# Fitting a minibinder to cyclopropane-fatty-acyl-phospholipid synthase

Let me begin with a methionine. It sat on a helix of our target, cyclopropane-fatty-acyl-phospholipid synthase, among aromatic rings and arginines, and the first and third helices of a 64-residue minibinder gathered around it. Every structure and binding outcome I describe was computed, and none was measured.

Here is the target: MLGKRLVYSCGYWAEADKLDDAQAAKLDLVCRKLLLKPGQRVLDIGCGWGEALKYAAEHYGVSGVGITVSEQQAEFARELCKGLPIEIRLQDYHDVDETFDAVYSIGMFEHVGGKNYRAYFETVRRCLKEGGLSLLHCIGSNGTPAQPDPWIEKYIFPNSMIPAASQVAQALEGLFVVEDWHNFGTDYDRTLTAWRANFDTAWPELSQRYDERFRRMWHYYLAASAAVFRSRRDQLWQLVLSPNGVPGGLRVPR

And here is the starting binder: GFFRNLVSLMYRVVLEMLSKEKRKELQKKLREIIERYGIDPDEPDYSFDAAEELMDAMIDALNS

Predicted structure:
């Protein structure tokens, strides 16, 4: 369903027309935007199953640290990255006390919570060497519509909310120069549509373990998710951040 | 969890597509479902049955 790589985030479709190519292109885009060079050392905050670090080490010659709070992800990522100059740590990002040439996060910021955004970026700033770059890849929102019934919304909305641009900008003030703010949320519509096609193709085999109620709920999930990106209500952002600005400016690759 | 994320996504979509009158009708129906299932907002997710009823109410509102 998710393609050949264990990647659970938006693919990058500018030059791709298949899911696996779009997911590889997204990993490559992160590396290109960070200007990764052989010999650099990187930090992946919320490294998941380790695919982004594996890609960076293999294709860009970097070493790195991946952190996660999930034992299952840490065990898997250690095996996936075996033989590469990558250390996977079962660690909260608040506890990192090293500096790196680059720091990035893919799909983790949505779990931080609005009260913690400033502390998150302060930690990223502390973990960056002078002249380093950071990349944030996250879902963004145009904000929430007027909410006439706060009681019902307490039961419907998850505890963590998708960040609005104003919240991110406020949290960054005085800590970073924003070198790029790339919005390619319609690529998530394409990614989710491809996931749906893969689910439908796999359904004859899946139906041996799962019933039509399961299928129906997954179809709703994939369709509703695609719709919020297609309507531009949700967005997909990649921000490139520098502690003091890049001398002469930076034309971030895309 | 999964069901709460799904219901949240659908709710965000549906509220923008409905008239003010239909929004009020839907919100009343959602409240009735929440109360009948005894949904605890601090639990990580809904039961399957609760999620299905919440989704059906929203889909019915779009089709009305």
């Amino acid at each position: 369903m998710l393609g050949k790589r264990l990647v659970y985030s938006c693919g990058y479709w500018a030059e791709a027309d298949k899911l696996d190519d779009a997911q590889a292109a997204k990993l490559d885009l992160v590396c290109r935007k960070l200007l990764l060079k052989p010999g650099q050392r990187v930090l992946d905050i919320g490294c998941g199953w380790g695919e982004a670090l594996k890609y960076a080490a293999e294709h860009y010659g970097v070493s790195g640290v991946g952190i996660t709070v999930s034992e299952q992800q840490a065990e898997f990522a250690r095996e996936l990255c075996k033989g590469l100059p990558i250390e996977i740590r079962l660690q909260d990002y608040h506890d990192v006390d090293e500096t790196f040439d680059a720091v990035y996060s893919i799909g983790m910021f949505e779990h931080v919570g609005g009260k913690n955004y400033r502390a998150y970026f302060e930690t990223v700033r502390r973990c960056l060497k002078e002249g380093g770059l950071s990349l944030l890849h996250c879902i963004g929102s145009n904000g929430t519509p007027a909410q006439p019934d706060p009681w019902i919304e307490k039961y419907i909305f998850p505890n963590s909310m998708i960040p609005a641009a104003s919240q991110v900008a406020q949290a960054l003030e005085g800590l970073f120069v924003v070198e790029d703010w790339h919005n390619f949320g319609t690529d998530y519509d394409r990614t989710l549509t491809a996931w749906r096609a893969n689910f439908d193709t796999a359904w004859p085999e899946l139906s041996q373990r799962y019933d039509e109620r399961f299928r129906r709920m997954w179809h709703y999930y994939l369709a509703a998710s695609a719709a919020v990106f297609r309507s531009r209500r949700d967005q997909l952002w990649q921000l490139v951040l520098s502690p003091n600005g890049v001398p002469g400016g930076l034309r971030v690759p895309r | 969890g999964f069901f709460r994320n799904l219901v949240s996504l659908m709710y965000r979509v549906v509220l923008e597509m409905l008239s003010k009158e239909k929004r009020k009708e839907l919100q009343k129906k959602l409240r009735e479902i929440i109360e009948r299932y005894g949904i605890d907002p601090d639990e990580p997710d809904y039961s399957f049955d609760a999620a299905e009823e919440l989704m059906d109410a929203m889909i019915d509102a779009l089709n009305s």

That methionine was the target's M217. Each candidate was made from the best binder so far, which I call the working design, and compared with it.

## The stretch around Y155 and F157

The first candidate carried S8K, in binder helix 1, where serine had rested against the target's I156 and F157. With this mutation, predicted binding was diminished. The lysine kept F157 and hydrogen-bonded to target S160, but binder R4 lost its bonds to the backbone of K154 and F157. Perhaps the long side chain crowded this loop. The serine stayed.

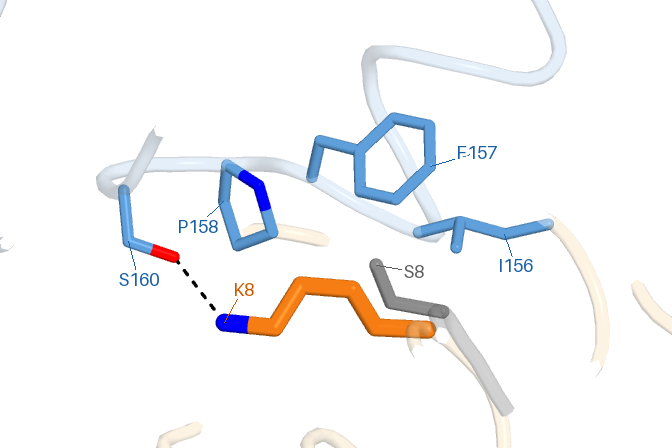
S8K beside target I156, F157, P158 and S160, with the old side chain gray, the new one orange and the target's residues blue. Here and below, any dashes link polar atoms that lie close in one sampled model; a bond that most other predictions lack is treated as absent in the text.

Next, I39V shortened a binder loop residue that leaned on the target's Y155. It made for an essentially unchanged binder in the prediction. Valine hardly reached the ring, which suggested that this contact counted for little on its own. The mutation was not kept.

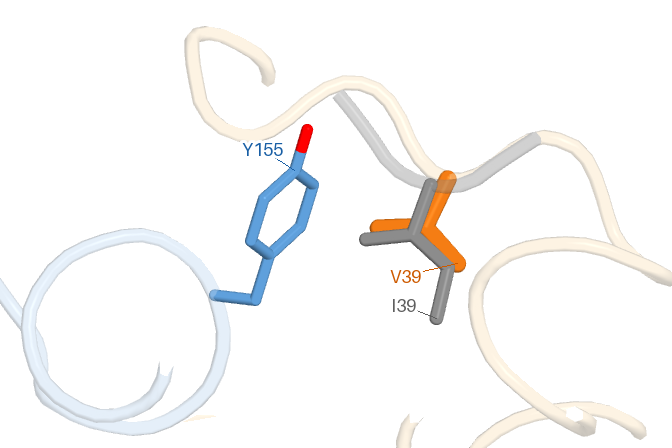
I39V next to the target's Y155.

Then came a pair, P41W and M55F. The loop proline had touched target K154 and Y155, and the helix 3 methionine had touched M217 and Y220. Assessed against the target, this variant showed a loss in computed affinity. Tryptophan kept the proline's partners, phenylalanine touched only Y220, and binder R4, L6 and I39 all gave up contacts. The added bulk may have shifted the binder, though I could not blame either mutation alone. Both were set aside.

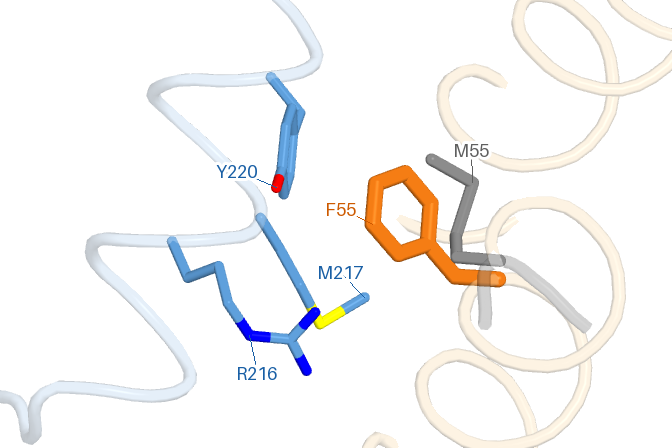
M55F with the target's R216, M217 and Y220.

## The hydrophobic surfaces

L6P replaced a helix 1 leucine nestled against the target's M217, Y220 and Y221. The way I saw it, this was a large loss for predicted binding. The binder could no longer be placed on the target with any certainty. Proline lacks the backbone hydrogen that a helix needs, so I suspected damage to the helix itself. Leucine remained.

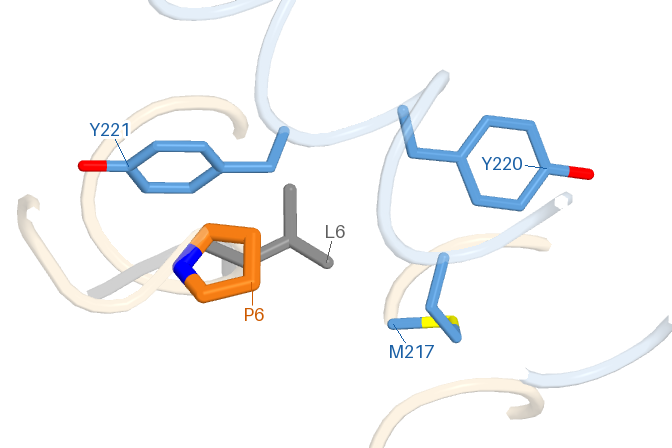
The site of L6P, with target M217, Y220 and Y221.

One position along, V7L changed a valine that lay against target I156. In this mutant, modelled binding was diminished. Although larger, leucine only grazed I156, and binder R4 lost its hydrogen bond to the F157 backbone. The compact valine apparently fitted better, and it stayed.

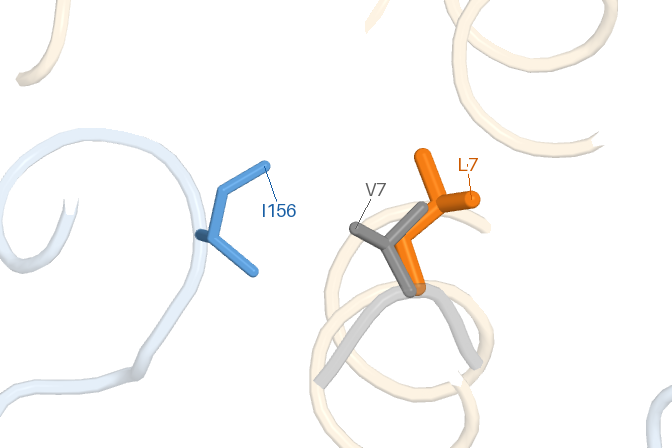
V7L alongside the target's I156.

In helix 2, E35L replaced a glutamate resting on the target's W151. The prediction made this a binder of about the same quality. Leucine lay on the same ring, so the contact probably needed only the carbon part of a side chain. The working design kept its glutamate.

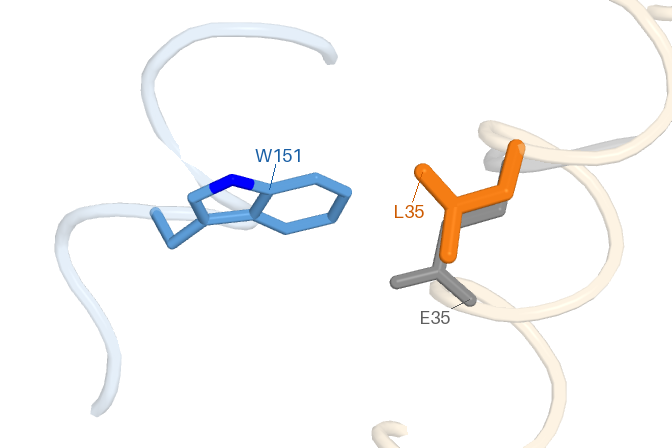
E35L and the target's W151.

## The charged patches at R213 and D234

F48E put an acid in helix 3, where a phenylalanine had pressed against the target's R213, F214 and M217. This variant showed a gain in predicted affinity. The glutamate formed a salt bridge with R213, despite the like charge of target D211 nearby. Helix 1 also resettled: binder L6 traded Y220 for W218, M10 reached Y221, and S8 bonded to the F157 backbone. I inferred that pairing with the arginine, perhaps helped by this shift, outweighed the lost ring. This became the working design.

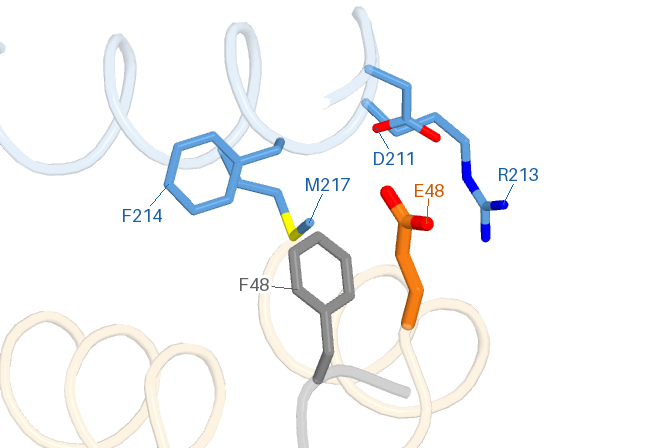
F48E among target D211, R213, F214 and M217.

A turn further on, E52S changed a glutamate that formed salt bridges with target R213 and R216. As I read it, this was a loss for modelled binding. Serine merely brushed R213 and M217, and the bridges were gone. The arginines seemed to need both the charge and the reach of glutamate, which was retained.

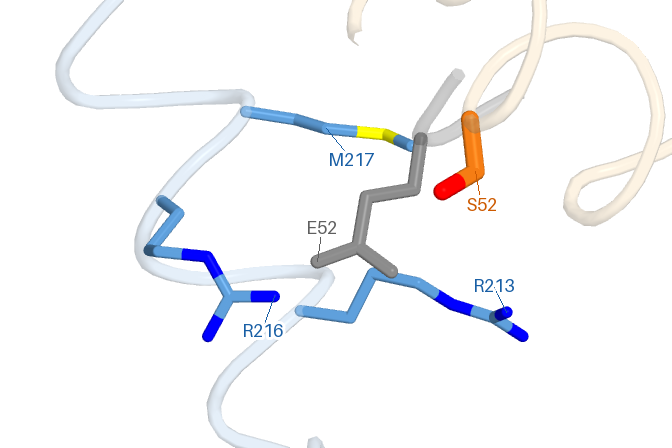
E52S near the target's R213, R216 and M217.

The next candidate combined L9G and E16S in helix 1. In the working design, the leucine touched target Y221, while the glutamate bonded to S141 and lay against I162 and the acidic D234. For this double mutant, predicted binding was enhanced. Glycine scarcely met Y221, but serine hydrogen-bonded to D234. Binder R12 also gained a bond to S160, and binder M17 a backbone bond to R233. Relief of repulsion between acids was a plausible reason, although neither mutation was tested alone. Both were carried forward.

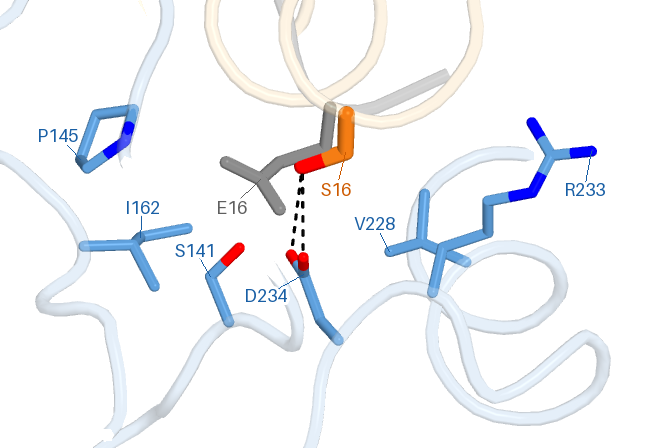
E16S with target S141, P145, I162, V228, R233 and D234.

## The flank from D149 to P158

Q27Y placed a ring in helix 2, where glutamine touched the target's I152. Against the target, it made for a binder predicted to be no better or worse. Tyrosine kept I152 and added D149, while binder R12 lost its bond to S160 and V13 lost touch with S225. Those changes may have cancelled out, and glutamine stayed.

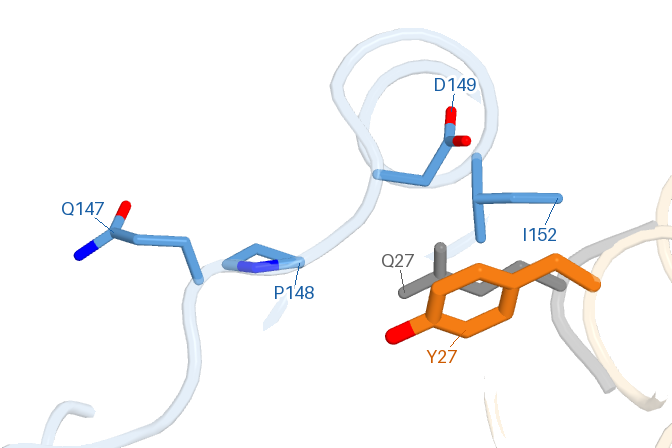
Q27Y beside target Q147, P148, D149 and I152.

S8A removed the hydroxyl from a serine that now bonded to the backbone of target F157. This variant showed no real change in computed affinity. Alanine rested against F157, as did binder Y11 and L15. Recalling the lysine, I took small size to matter more here than the hydrogen bond. The mutation was not adopted.

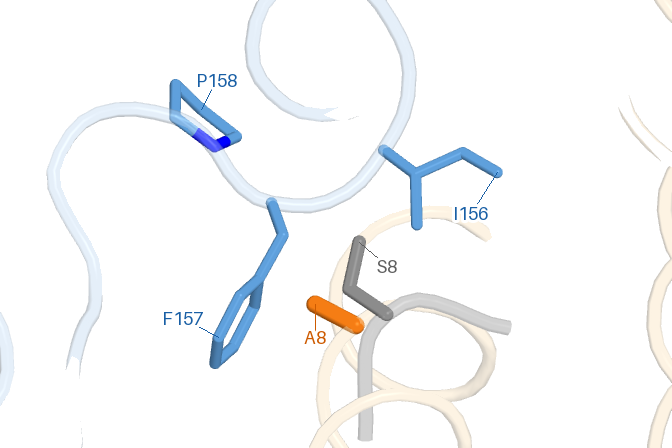
S8A with the target's I156, F157 and P158.

## Between M217 and the W151 helix

A51L enlarged a helix 3 alanine that only just reached target M217. To my eye, it was a loss for predicted binding. Leucine did settle against M217, but binder E48 lost its close packing with R213. The extra bulk may have disturbed that neighbour, so alanine remained.

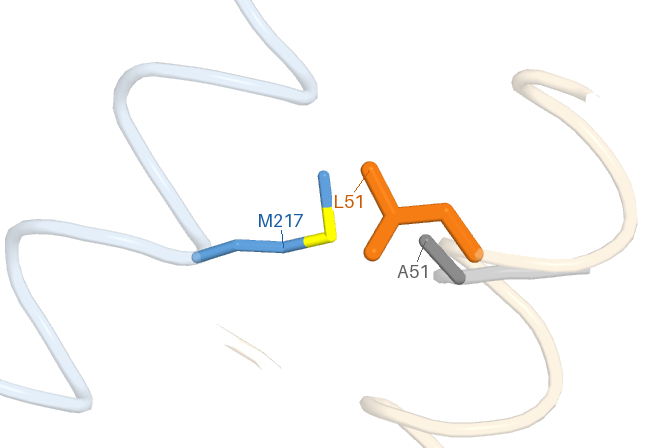
A51L facing the target's M217.

L6M and L62K came together. Binder L6 lay against target M217, W218 and Y221, while L62, in helix 3, had no lasting contact with the target. In this mutant, modelled binding was greatly diminished. Methionine kept the same partners, and lysine found no stable one. Binder M10 lost Y221 and contacts shifted around F157, but that hardly explained so large a drop. The lysine might have unsettled the binder's own fold, though the mutations were never separated. Neither was kept.

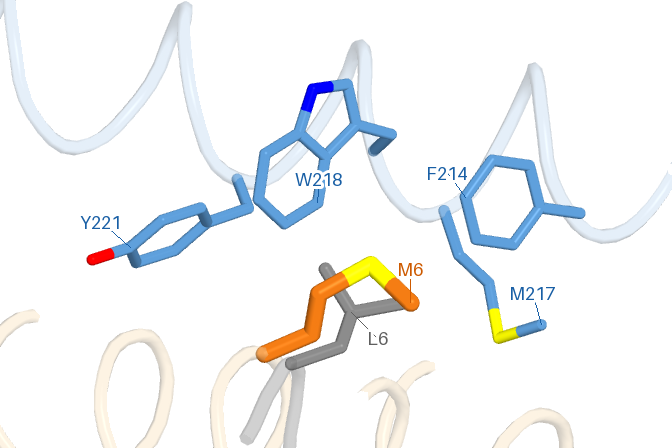
L6M among target F214, M217, W218 and Y221.

Y46L replaced a binder loop tyrosine that hydrogen-bonded to the backbone of target Y155. By the prediction, it made for much the same binder. Leucine had no consistent hold on the target, and binder S8 lost its backbone bond, but E48 gained one to F214. The tyrosine's bond seemed dispensable, or at least replaceable. The working design stood.

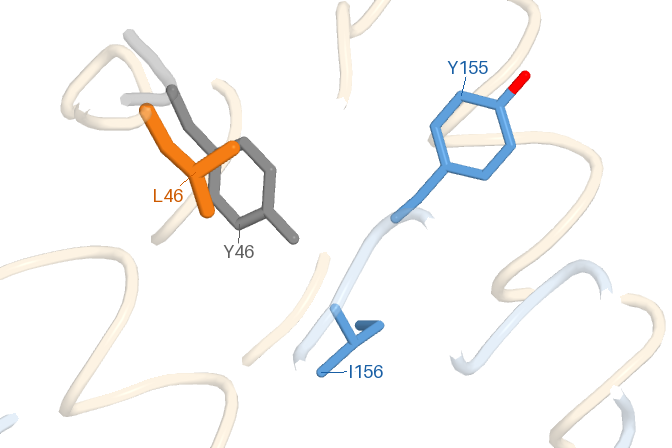
Y46L near the target's Y155 and I156.

M55F was then tried alone, at a methionine that by now touched only target M217. This variant showed a gain in computed affinity. The phenylalanine kept M217 and added Y220 and Y221, so its broad ring probably covered this aromatic patch more fully. Earlier, alongside P41W, it had reached only Y220; either that tryptophan or the different surrounding sequence could have accounted for the difference. M55F joined the working design.

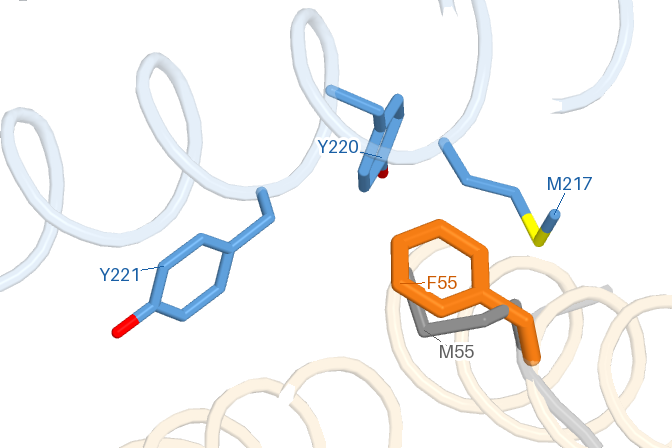
M55F with target M217, Y220 and Y221.

On this new background came Q27Y again, with the glutamine still resting on target I152. The way I saw it, this was a non-event for predicted binding. Tyrosine once more touched D149 and I152, with small gains and a loss elsewhere. Extra contact on this flank apparently bought little, and the mutation was left out.

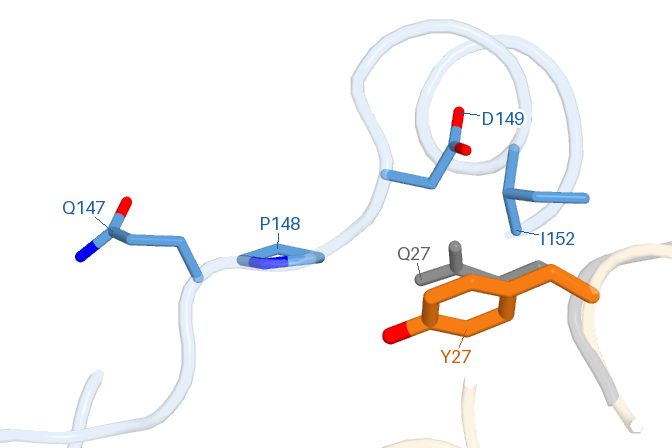
Q27Y with the target's Q147, P148, D149 and I152.

## The whole interface

The best design carried L9G, E16S, F48E and M55F. It was predicted to bind far better than the starting binder, and its interface was modelled with confidence.

Here is its sequence: GFFRNLVSGMYRVVLSMLSKEKRKELQKKLREIIERYGIDPDEPDYSEDAAEELFDAMIDALNS

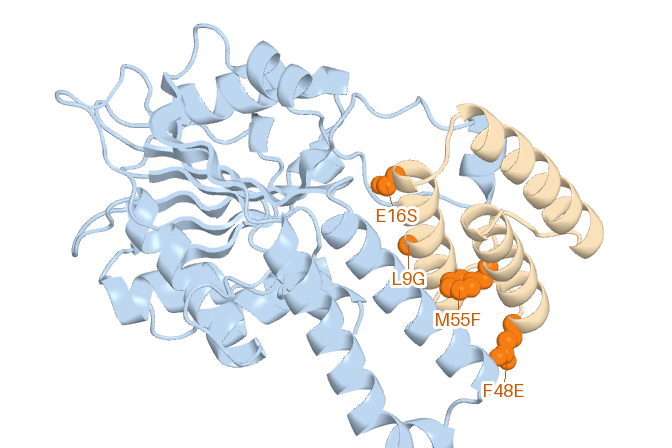
The final complex, with the target pale blue, the binder pale orange and the side chains that differ from the start as orange spheres.

So what did this target want? The predictions favored hydrophobic cover over its M217, W218, Y220 and Y221, supplied by binder F2, F3, L6, M10, I59 and an aromatic ring at 55. They favored acids at binder positions 48 and 52, facing the target's R213 and R216, with D49 and D56 adding salt bridges. Near target D234, they favored a small, neutral hydrogen-bonding residue at 16, at least when paired with glycine at 9.

Along the target's W151 to F157 stretch, where binder R4, Y11 and I34 also made contact, they favored a compact valine at 7 and a small residue at 8. Binder positions 27, 35, 39 and 46 tolerated the mutations tried. The predictions argued against proline at 6, extra bulk at 7, 8 or 51, removing the acid at 52, and combining L6M with L62K.